# An antibody Fv against a KaiC-like domain-containing protein

The target, a KaiC-like domain-containing protein from Halobacteriales: MSGLSAALDGESSVLVLSPSMSSETDEACVGMLTDSPPAEENVLWVTFTRSPDACIQDWLAHANGRPANLRFISVGETVRSVATSAPMQETSTDAVVDTLSNPGDLTGLGIKISEVLQQWHGNGNRTVACFHSLTALLQYSDVQTVYKFLHVLTGRFTTADVTAHFHLDPEAHDSQTINTLKTLFDAVAEFDGNEWNVKTR

The starting Fv, numbered sequentially along each chain: VH: EVKLDETGGGLVQPGRPMKLSCVASGFDFSKTLMNWVRQSPEKGLEWVAQIKIEAFDYETYYSDSVKGRFTISRDDSKSSVYLQMNNLRVEDMGIYYCTGKHRKGDYWGQGTSVTVSS VL: DVVMTQTPLSLPVSLGDQASISCRSSQSVVTREGEILLRWYLQKPGQSPKVLIYKASKRMSGVPDRFSGSGSGTDFTLKISRVEAEDLGVYFCSQSVKYPYTFGGGTKLEIK

Predicted starting complex, target first:
Amino acid sequence: MSGLSAALDGESSVLVLSPSMSSETDEACVGMLTDSPPAEENVLWVTFTRSPDACIQDWLAHANGRPANLRFISVGETVRSVATSAPMQETSTDAVVDTLSNPGDLTGLGIKISEVLQQWHGNGNRTVACFHSLTALLQYSDVQTVYKFLHVLTGRFTTADVTAHFHLDPEAHDSQTINTLKTLFDAVAEFDGNEWNVKTR
Amino acid sequence: EVKLDETGGGLVQPGRPMKLSCVASGFDFSKTLMNWVRQSPEKGLEWVAQIKIEAFDYETYYSDSVKGRFTISRDDSKSSVYLQMNNLRVEDMGIYYCTGKHRKGDYWGQGTSVTVSS
Amino acid sequence: DVVMTQTPLSLPVSLGDQASISCRSSQSVVTREGEILLRWYLQKPGQSPKVLIYKASKRMSGVPDRFSGSGSGTDFTLKISRVEAEDLGVYFCSQSVKYPYTFGGGTKLEIK
Repeated sequence: MSGLSAALDGESSVLVLSPSMSSETDEACVGMLTDSPPAEENVLWVTFTRSPDACIQDWLAHANGRPANLRFISVGETVRSVATSAPMQETSTDAVVDTLSNPGDLTGLGIKISEVLQQWHGNGNRTVACFHSLTALLQYSDVQTVYKFLHVLTGRFTTADVTAHFHLDPEAHDSQTINTLKTLFDAVAEFDGNEWNVKTR
Repeated sequence: EVKLDETGGGLVQPGRPMKLSCVASGFDFSKTLMNWVRQSPEKGLEWVAQIKIEAFDYETYYSDSVKGRFTISRDDSKSSVYLQMNNLRVEDMGIYYCTGKHRKGDYWGQGTSVTVSS
Repeated sequence: DVVMTQTPLSLPVSLGDQASISCRSSQSVVTREGEILLRWYLQKPGQSPKVLIYKASKRMSGVPDRFSGSGSGTDFTLKISRVEAEDLGVYFCSQSVKYPYTFGGGTKLEIK
């Protein structure tokens, strides 16, 4: 178990503060999704700018084995239509891609997430999730709207026994926004250029 | 060490109500979907109702044969699930099991007998 | 409703025999992700059903490896490679992919 995964053990929702384009972030992201054997996990990606194919490449680069279930919710007006569904092959477990074309439709996003969680609840696997990214979401909805959405979502993850992390680029937002969002999470993980620093609440 | 204890069964006349209770221990009740399943010689095992957890707004689902007459509910603080059965019919007779599903768990109680007879 | 049909209804065996029980569903019991939401239960006399196999082929903890489940789509089989006295009882299959959840009519495994 890596030092970051160990420091976050037992936390339901984690805010990850890191630059958007960092190999350390990609490795940490997959590390947080694979704290259990992949064959015993349900993995949910909620993505705004990254294609399912890109997420699968990150997984293949950093994980040992394929998840039992893999689901994407691709959000955005310009979701990449050439690969709107990742090729679901090479394993007994196929990725499923759901789309939400309106990134401002947080009610619709919440419903899609809840439907996935309900389908998986009690299926024998641990559920883990990555939300990539809050920075992208904030381009479409104001901080107050995003705060209310996240308050409901993180509460649901806790009661549904889901471990989730949420990406935010701290250089893209003012300190007031970052501090407001921090209040919603059980832990904050920040990369300082050398190592990950974890603060729990 | 998982335990589900159903109570409240017995003899009841057609058209009358009855309330079943189930008290759970040995697992995380508040994160477990709860069901009632009944068994009769004539129809075998029949799923009756389900109540979801707080994360899913405690949504409820019913088989068509009981919809509108039966109400499932839960009290997470008491680790209990209930089945209010109104307007009972002879075809509702059987052994009623309280069941739960959580991750790999599939928990069943020992059942409580419901006899509907005039 | 998804109708679950088991055959045979009664399966007399001698101890040590292989047993095979069939379950067929009227509709697919496979999720969009390819998970098979089919369970096998054993109900011993005077007891409630206990799950043996989930996801069509995965044994619950403590279930001997002489039990195996297989199948896909709508056709499923439970096999017991060497029947022991503790295996006697009524076996049920069930699906939980669509409401209402439904059970097979049962297969009684008995000595004869």

All structures and binding outcomes here are computed predictions, not measurements.

## 1. VH A55E, VH H102S and VL E35Q

VH A55, in CDR-H2, packs against target T159 and A160, and its backbone hydrogen-bonds to R156. VH H102 only grazes the target, while VL E35 hydrogen-bonds to target N69. Predicted affinity after these substitutions is greatly reduced, and the starting design remains the parent.

The variant has no reliable pose, so neither its contacts nor the responsible substitution can be identified.

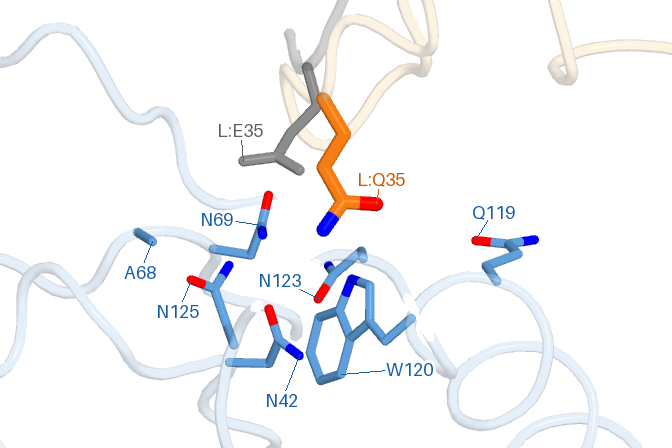
VL E35Q laid onto the parent's pose near target N69, N123 and N125, with the old side chain gray, the new one orange and target residues blue. Only one of the repeated predictions is pictured each time, with dashes for its possible hydrogen bonds; some don't hold up in repeat predictions, and the text doesn't count them.

## 2. VH R103Y, VL R32D and VL L37Q

VH R103, in CDR-H3, shares a backbone hydrogen bond with target G124. In CDR-L1, VL R32 pairs with target D98 and touches V96 but lies near the like-charged R71; VL L37 makes no lasting contact. Together the substitutions improve predicted affinity, and this variant becomes the parent.

VH Y103 lies against target N125 and R126, hydrogen-bonding to the latter. VL Q37 hydrogen-bonds to the target's N123 backbone, while VL D32 finds no stable partner. The new contacts and the removal of positive charge near target arginines may both help, but their shares cannot be separated.

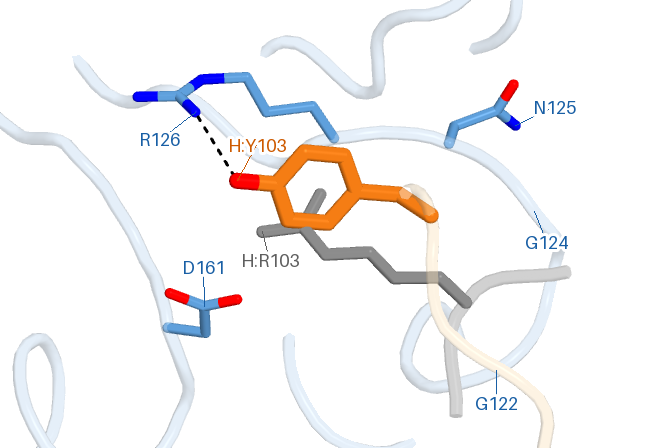
VH R103Y beside target G124, N125 and R126.

## 3. VH L33W

VH L33, in CDR-H1, rests against target H121. With tryptophan here, the binder is predicted to bind about as tightly as the parent, which is retained.

The indole hydrogen-bonds to H121 and reaches target Q118, but VH I53 and F56 lose their packing on H121. The larger ring seems to trade one set of contacts for another.

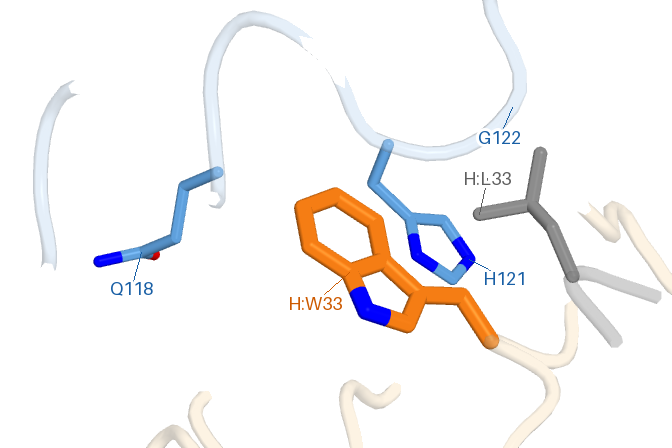
VH L33W with target Q118, H121 and G122.

## 4. VH H102R

In the parent, VH H102 hydrogen-bonds to target D161. Here arginine raises predicted binding and is carried forward.

The hydrogen bond becomes a salt bridge, probably because a long, reliably charged side chain suits the carboxylate better than a largely neutral histidine. Elsewhere, VH Y61 gains a hydrogen bond to target Q118, and VH K104 pairs with target E40.

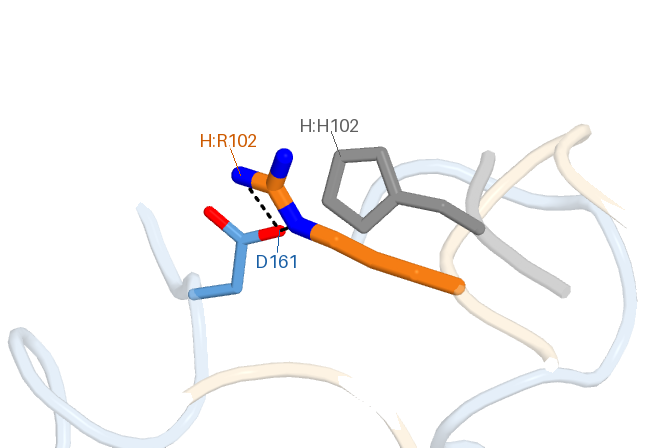
VH H102R and target D161.

## 5. VH D28T

VH D28 has no persistent contact with the target. Carrying threonine, the binder is expected to bind worse than the parent, so aspartate stays.

Threonine makes no contact either, yet interactions elsewhere disappear, including a hydrogen bond from VL T31 to target N69. Local contacts do not explain the result.

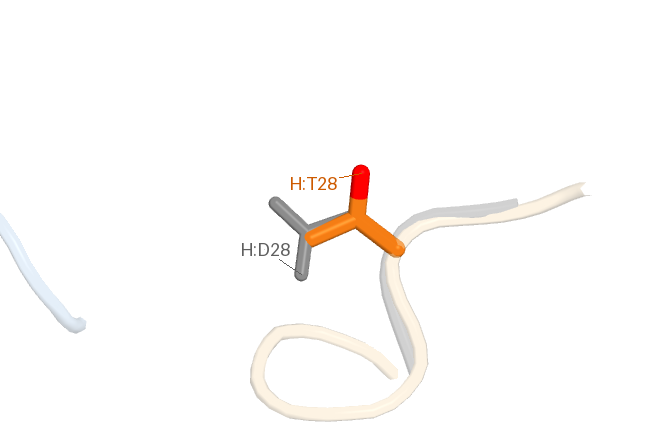
VH D28T, with no target residue close enough to draw.

## 6. VL E33Y

VL E33, in CDR-L1, forms a salt bridge with target R71, hydrogen-bonds to W120 and packs against N69, V96 and W120. Predicted affinity after the change to tyrosine is sharply reduced, and the parent stands.

No dependable pose emerges. Tyrosine cannot form the salt bridge, and its ring may also fit poorly where the glutamate sits.

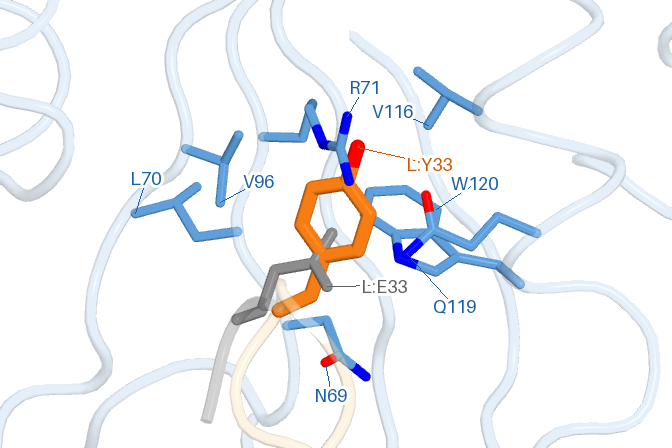
VL E33Y laid onto the parent's pose among target N69, R71, V96 and W120.

## 7. VL D32R

VL D32 only brushes target V96 and Q119. Restoring the original arginine leaves predicted affinity essentially conserved, and the parent keeps aspartate.

Arginine regains its salt bridge to target D98 and its packing on V96, but again approaches R71. Attraction and repulsion plausibly cancel, which suggests that the gain in variant 2 owes more to its other substitutions.

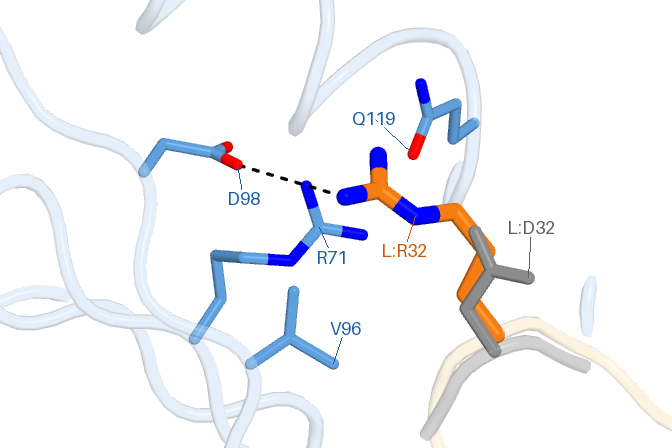
VL D32R with target R71, V96 and D98.

## 8. VH K101R, VL D32S and VL R39L

All three original residues touch the target lightly: VH K101 at G122, VL D32 at V96 and Q119, and VL R39 along G122 to G124. This variant is predicted to bind more loosely and is set aside.

VL S32 gains a hydrogen bond to target Q119, VH R101 remains marginal, and VL L39 loses touch. VL T31 and E35 also give up contacts with target N69. These losses may outweigh the new bond, though no single substitution can be blamed.

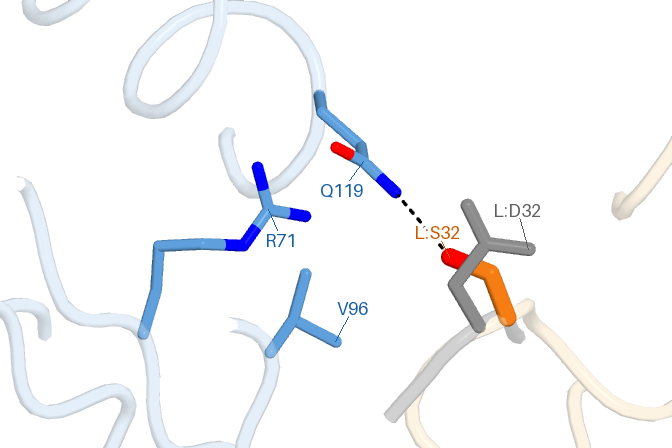
VL D32S with target R71, V96 and Q119.

## 9. VH R102F

VH R102 forms the salt bridge with target D161. Here phenylalanine lowers predicted binding, so arginine is kept.

The ring packs against target H121 and D161 but offers the carboxylate neither charge nor a hydrogen bond. Since arginine also outperforms histidine, charge pairing appears to be what this position rewards.

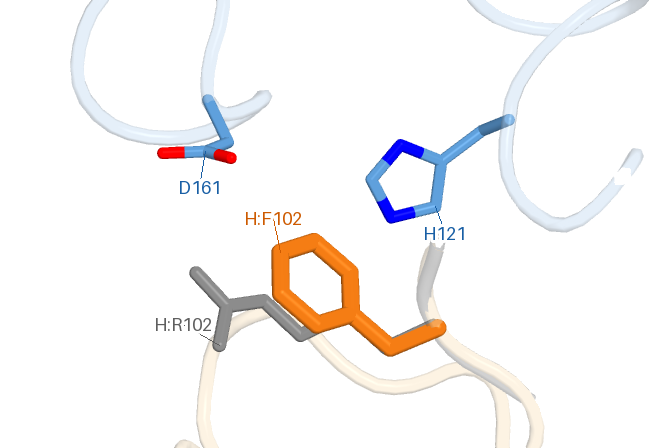
VH R102F beside target H121 and D161.

## 10. VH I53G, VL E33N and VL E35L

VH I53 packs against target H121. VL E33 engages target R71 and W120, and VL E35 hydrogen-bonds to target N69 and N125. Carrying these substitutions, the binder is predicted to bind far worse than the parent, which remains in place.

There is no credible pose to inspect. A hydrophobic contact and two carboxylates are removed at once, and any of these losses could contribute.

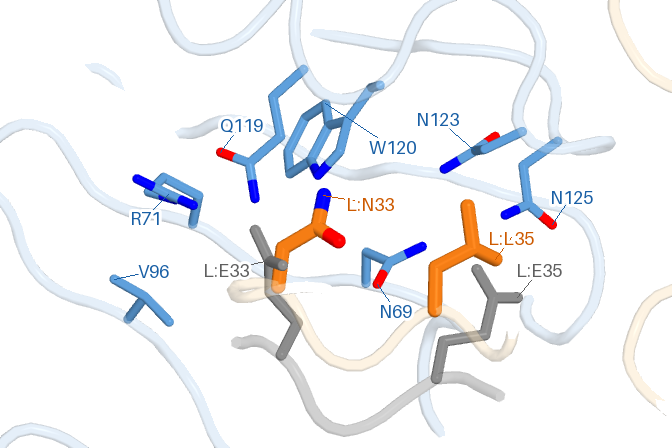
VL E33N and VL E35L laid onto the parent's pose near target N69, R71, W120 and N125.

## 11. VL E33Q

Glutamine preserves the shape of VL E33, the partner of target R71 and W120, while removing its charge. Predicted affinity after this substitution is reduced, and glutamate is retained.

VL Q33 keeps only the packing against target N69. Because the two side chains are so alike in size, the carboxylate itself is likely to matter.

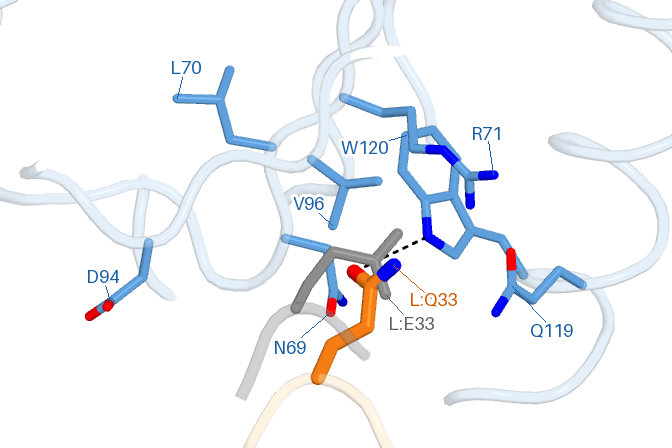
VL E33Q among target N69, R71, V96 and W120.

## 12. VL A56L

VL A56, in CDR-L2, makes no sustained target contact. Introduced here, leucine improves predicted affinity and joins the parent.

Leucine makes no such contact either, but its neighbors gain some: VL Y54 packs against target G124, and VL K55 against N125. The larger side chain may act indirectly by positioning the loop.

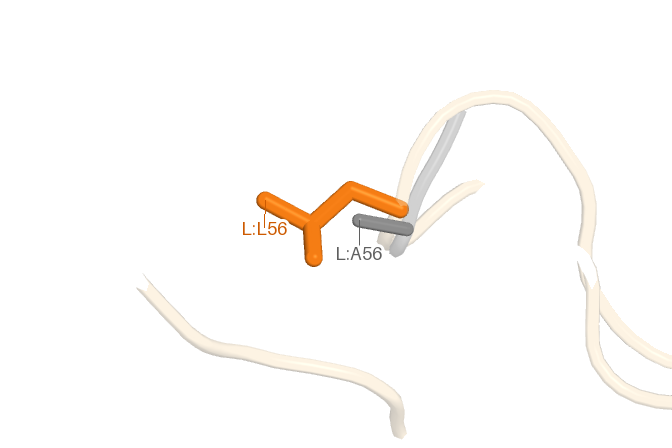
VL A56L, with no target residue within drawing range.

## 13. VL E35Q

VL E35 packs against target N69 and hydrogen-bonds to both N69 and N125. With glutamine as the only change, the binder is predicted to bind much more loosely, and the parent is unchanged.

Both hydrogen bonds vanish, leaving glancing contacts. A carboxylate accepts hydrogen bonds at both oxygens, which probably lets it bridge the two asparagines where an amide does not. This substitution could by itself account for the outcome of variant 1.

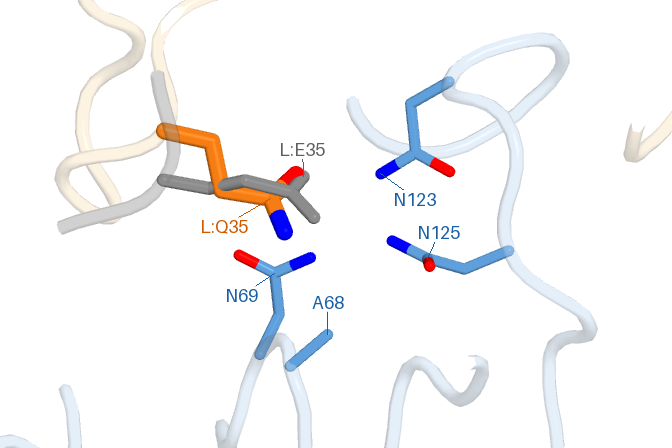
VL E35Q with target A68, N69, N123 and N125.

## 14. VH D28T, VH Y103R and VL D32R

VH Y103 now hydrogen-bonds to target E40 and the G124 backbone, and packs along G124 to R126. VH D28 stays clear of the target, and VL D32 skims target V96. Here the substitutions lower predicted binding steeply, and none is kept.

VH R103 retains the backbone bond and pairs with target D161, but loses packing and sits near the positive R126. The other two positions gain nothing. Losing tyrosine plausibly contributes, although VH D28T is already unfavorable alone.

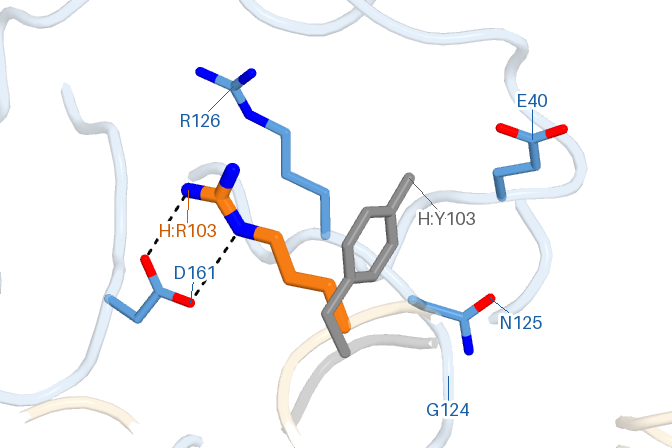
VH Y103R with target E40, G124, N125, R126 and D161.

## 15. VL E33N

Asparagine is neutral and shorter than VL E33, which reaches target R71, V96 and W120. Carrying it, the binder is expected to bind far worse than the parent, so glutamate stays.

Only the packing against target N69 survives. Taken with the glutamine and tyrosine variants, this points to a need for negative charge, and perhaps for glutamate's reach.

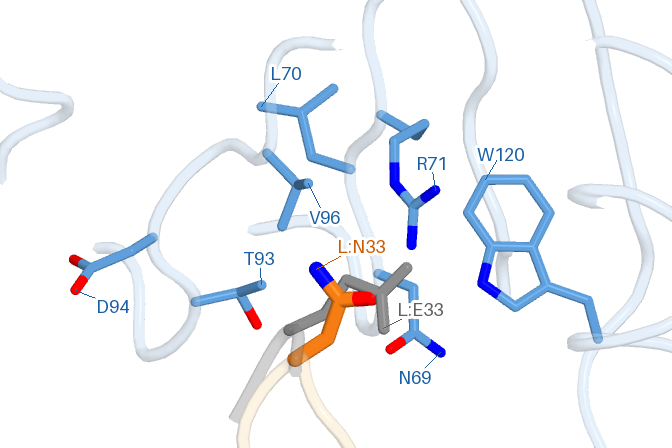
VL E33N among target N69, R71, V96 and W120.

## 16. VH K52L

VH K52, in CDR-H2, packs against target Q118. Predicted affinity after the change to leucine is improved, and this variant becomes the parent.

Leucine makes the same contact, so the contacts do not explain the gain. It may spare the cost of partly burying an unpaired charge.

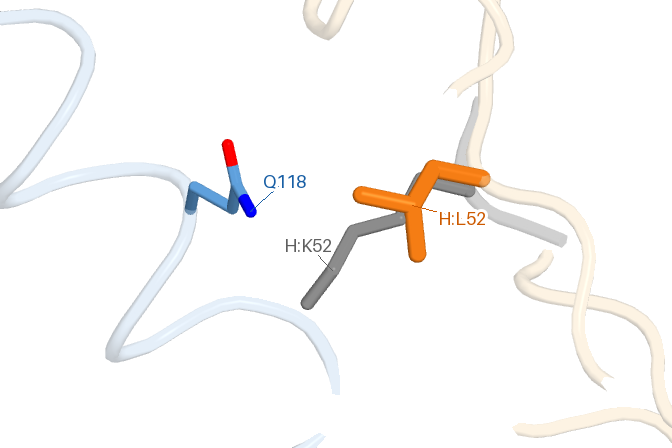
VH K52L against target Q118.

## 17. VH G105E, VL K58T and VL S96N

None of the original residues, in CDR-H3, CDR-L2 and CDR-L3 respectively, holds a contact with the target. Together the substitutions improve predicted affinity, and all are carried forward.

The new residues also stay off the target. VL D32 gains a salt bridge with target R71, while VH K104 loses its own with target E40. The effect seems indirect and cannot be assigned to one substitution.

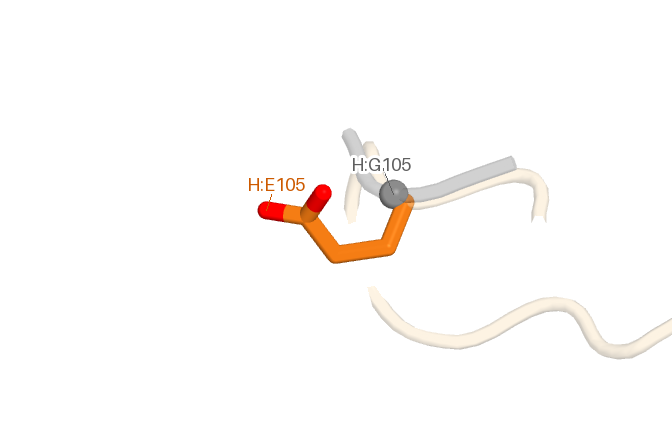
VH G105E, with no target residue near enough to draw.

## What the target asks of a binder

The best design overall is variant 17: VH: EVKLDETGGGLVQPGRPMKLSCVASGFDFSKTLMNWVRQSPEKGLEWVAQILIEAFDYETYYSDSVKGRFTISRDDSKSSVYLQMNNLRVEDMGIYYCTGKRYKEDYWGQGTSVTVSS VL: DVVMTQTPLSLPVSLGDQASISCRSSQSVVTDEGEIQLRWYLQKPGQSPKVLIYKLSTRMSGVPDRFSGSGSGTDFTLKISRVEAEDLGVYFCSQNVKYPYTFGGGTKLEIK

It carries VH K52L, H102R, R103Y and G105E with VL R32D, L37Q, A56L, K58T and S96N. Its interface is confidently modelled, and its predicted binding is far better than the starting design's.

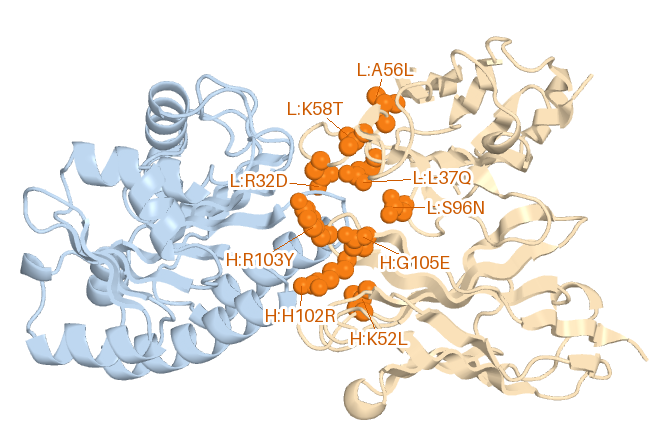
The final complex, with the target pale blue, the binder pale orange and side chains that differ from the start as orange spheres.

The predictions most clearly favor two glutamates in CDR-L1: VL E33 for target R71 and W120, and VL E35 for target N69 and N125. They also favor a positive side chain at VH 102, opposite target D161, and leucine over lysine at VH 52, against target Q118.

VH L33, I53 and F56 provide hydrophobic packing around target H121, where tryptophan at VH 33 brings no net gain. VH Y103 and VL Q37 suit the target's N123 to R126 stretch, though their support comes from combined substitutions. VL 32 accepts either charge. Away from direct contact, the predictions prefer aspartate at VH 28 and leucine at VL 56.

What they disfavor most consistently is removing a charge that has a well-placed partner, whether for an aromatic ring or for an amide of almost the same shape.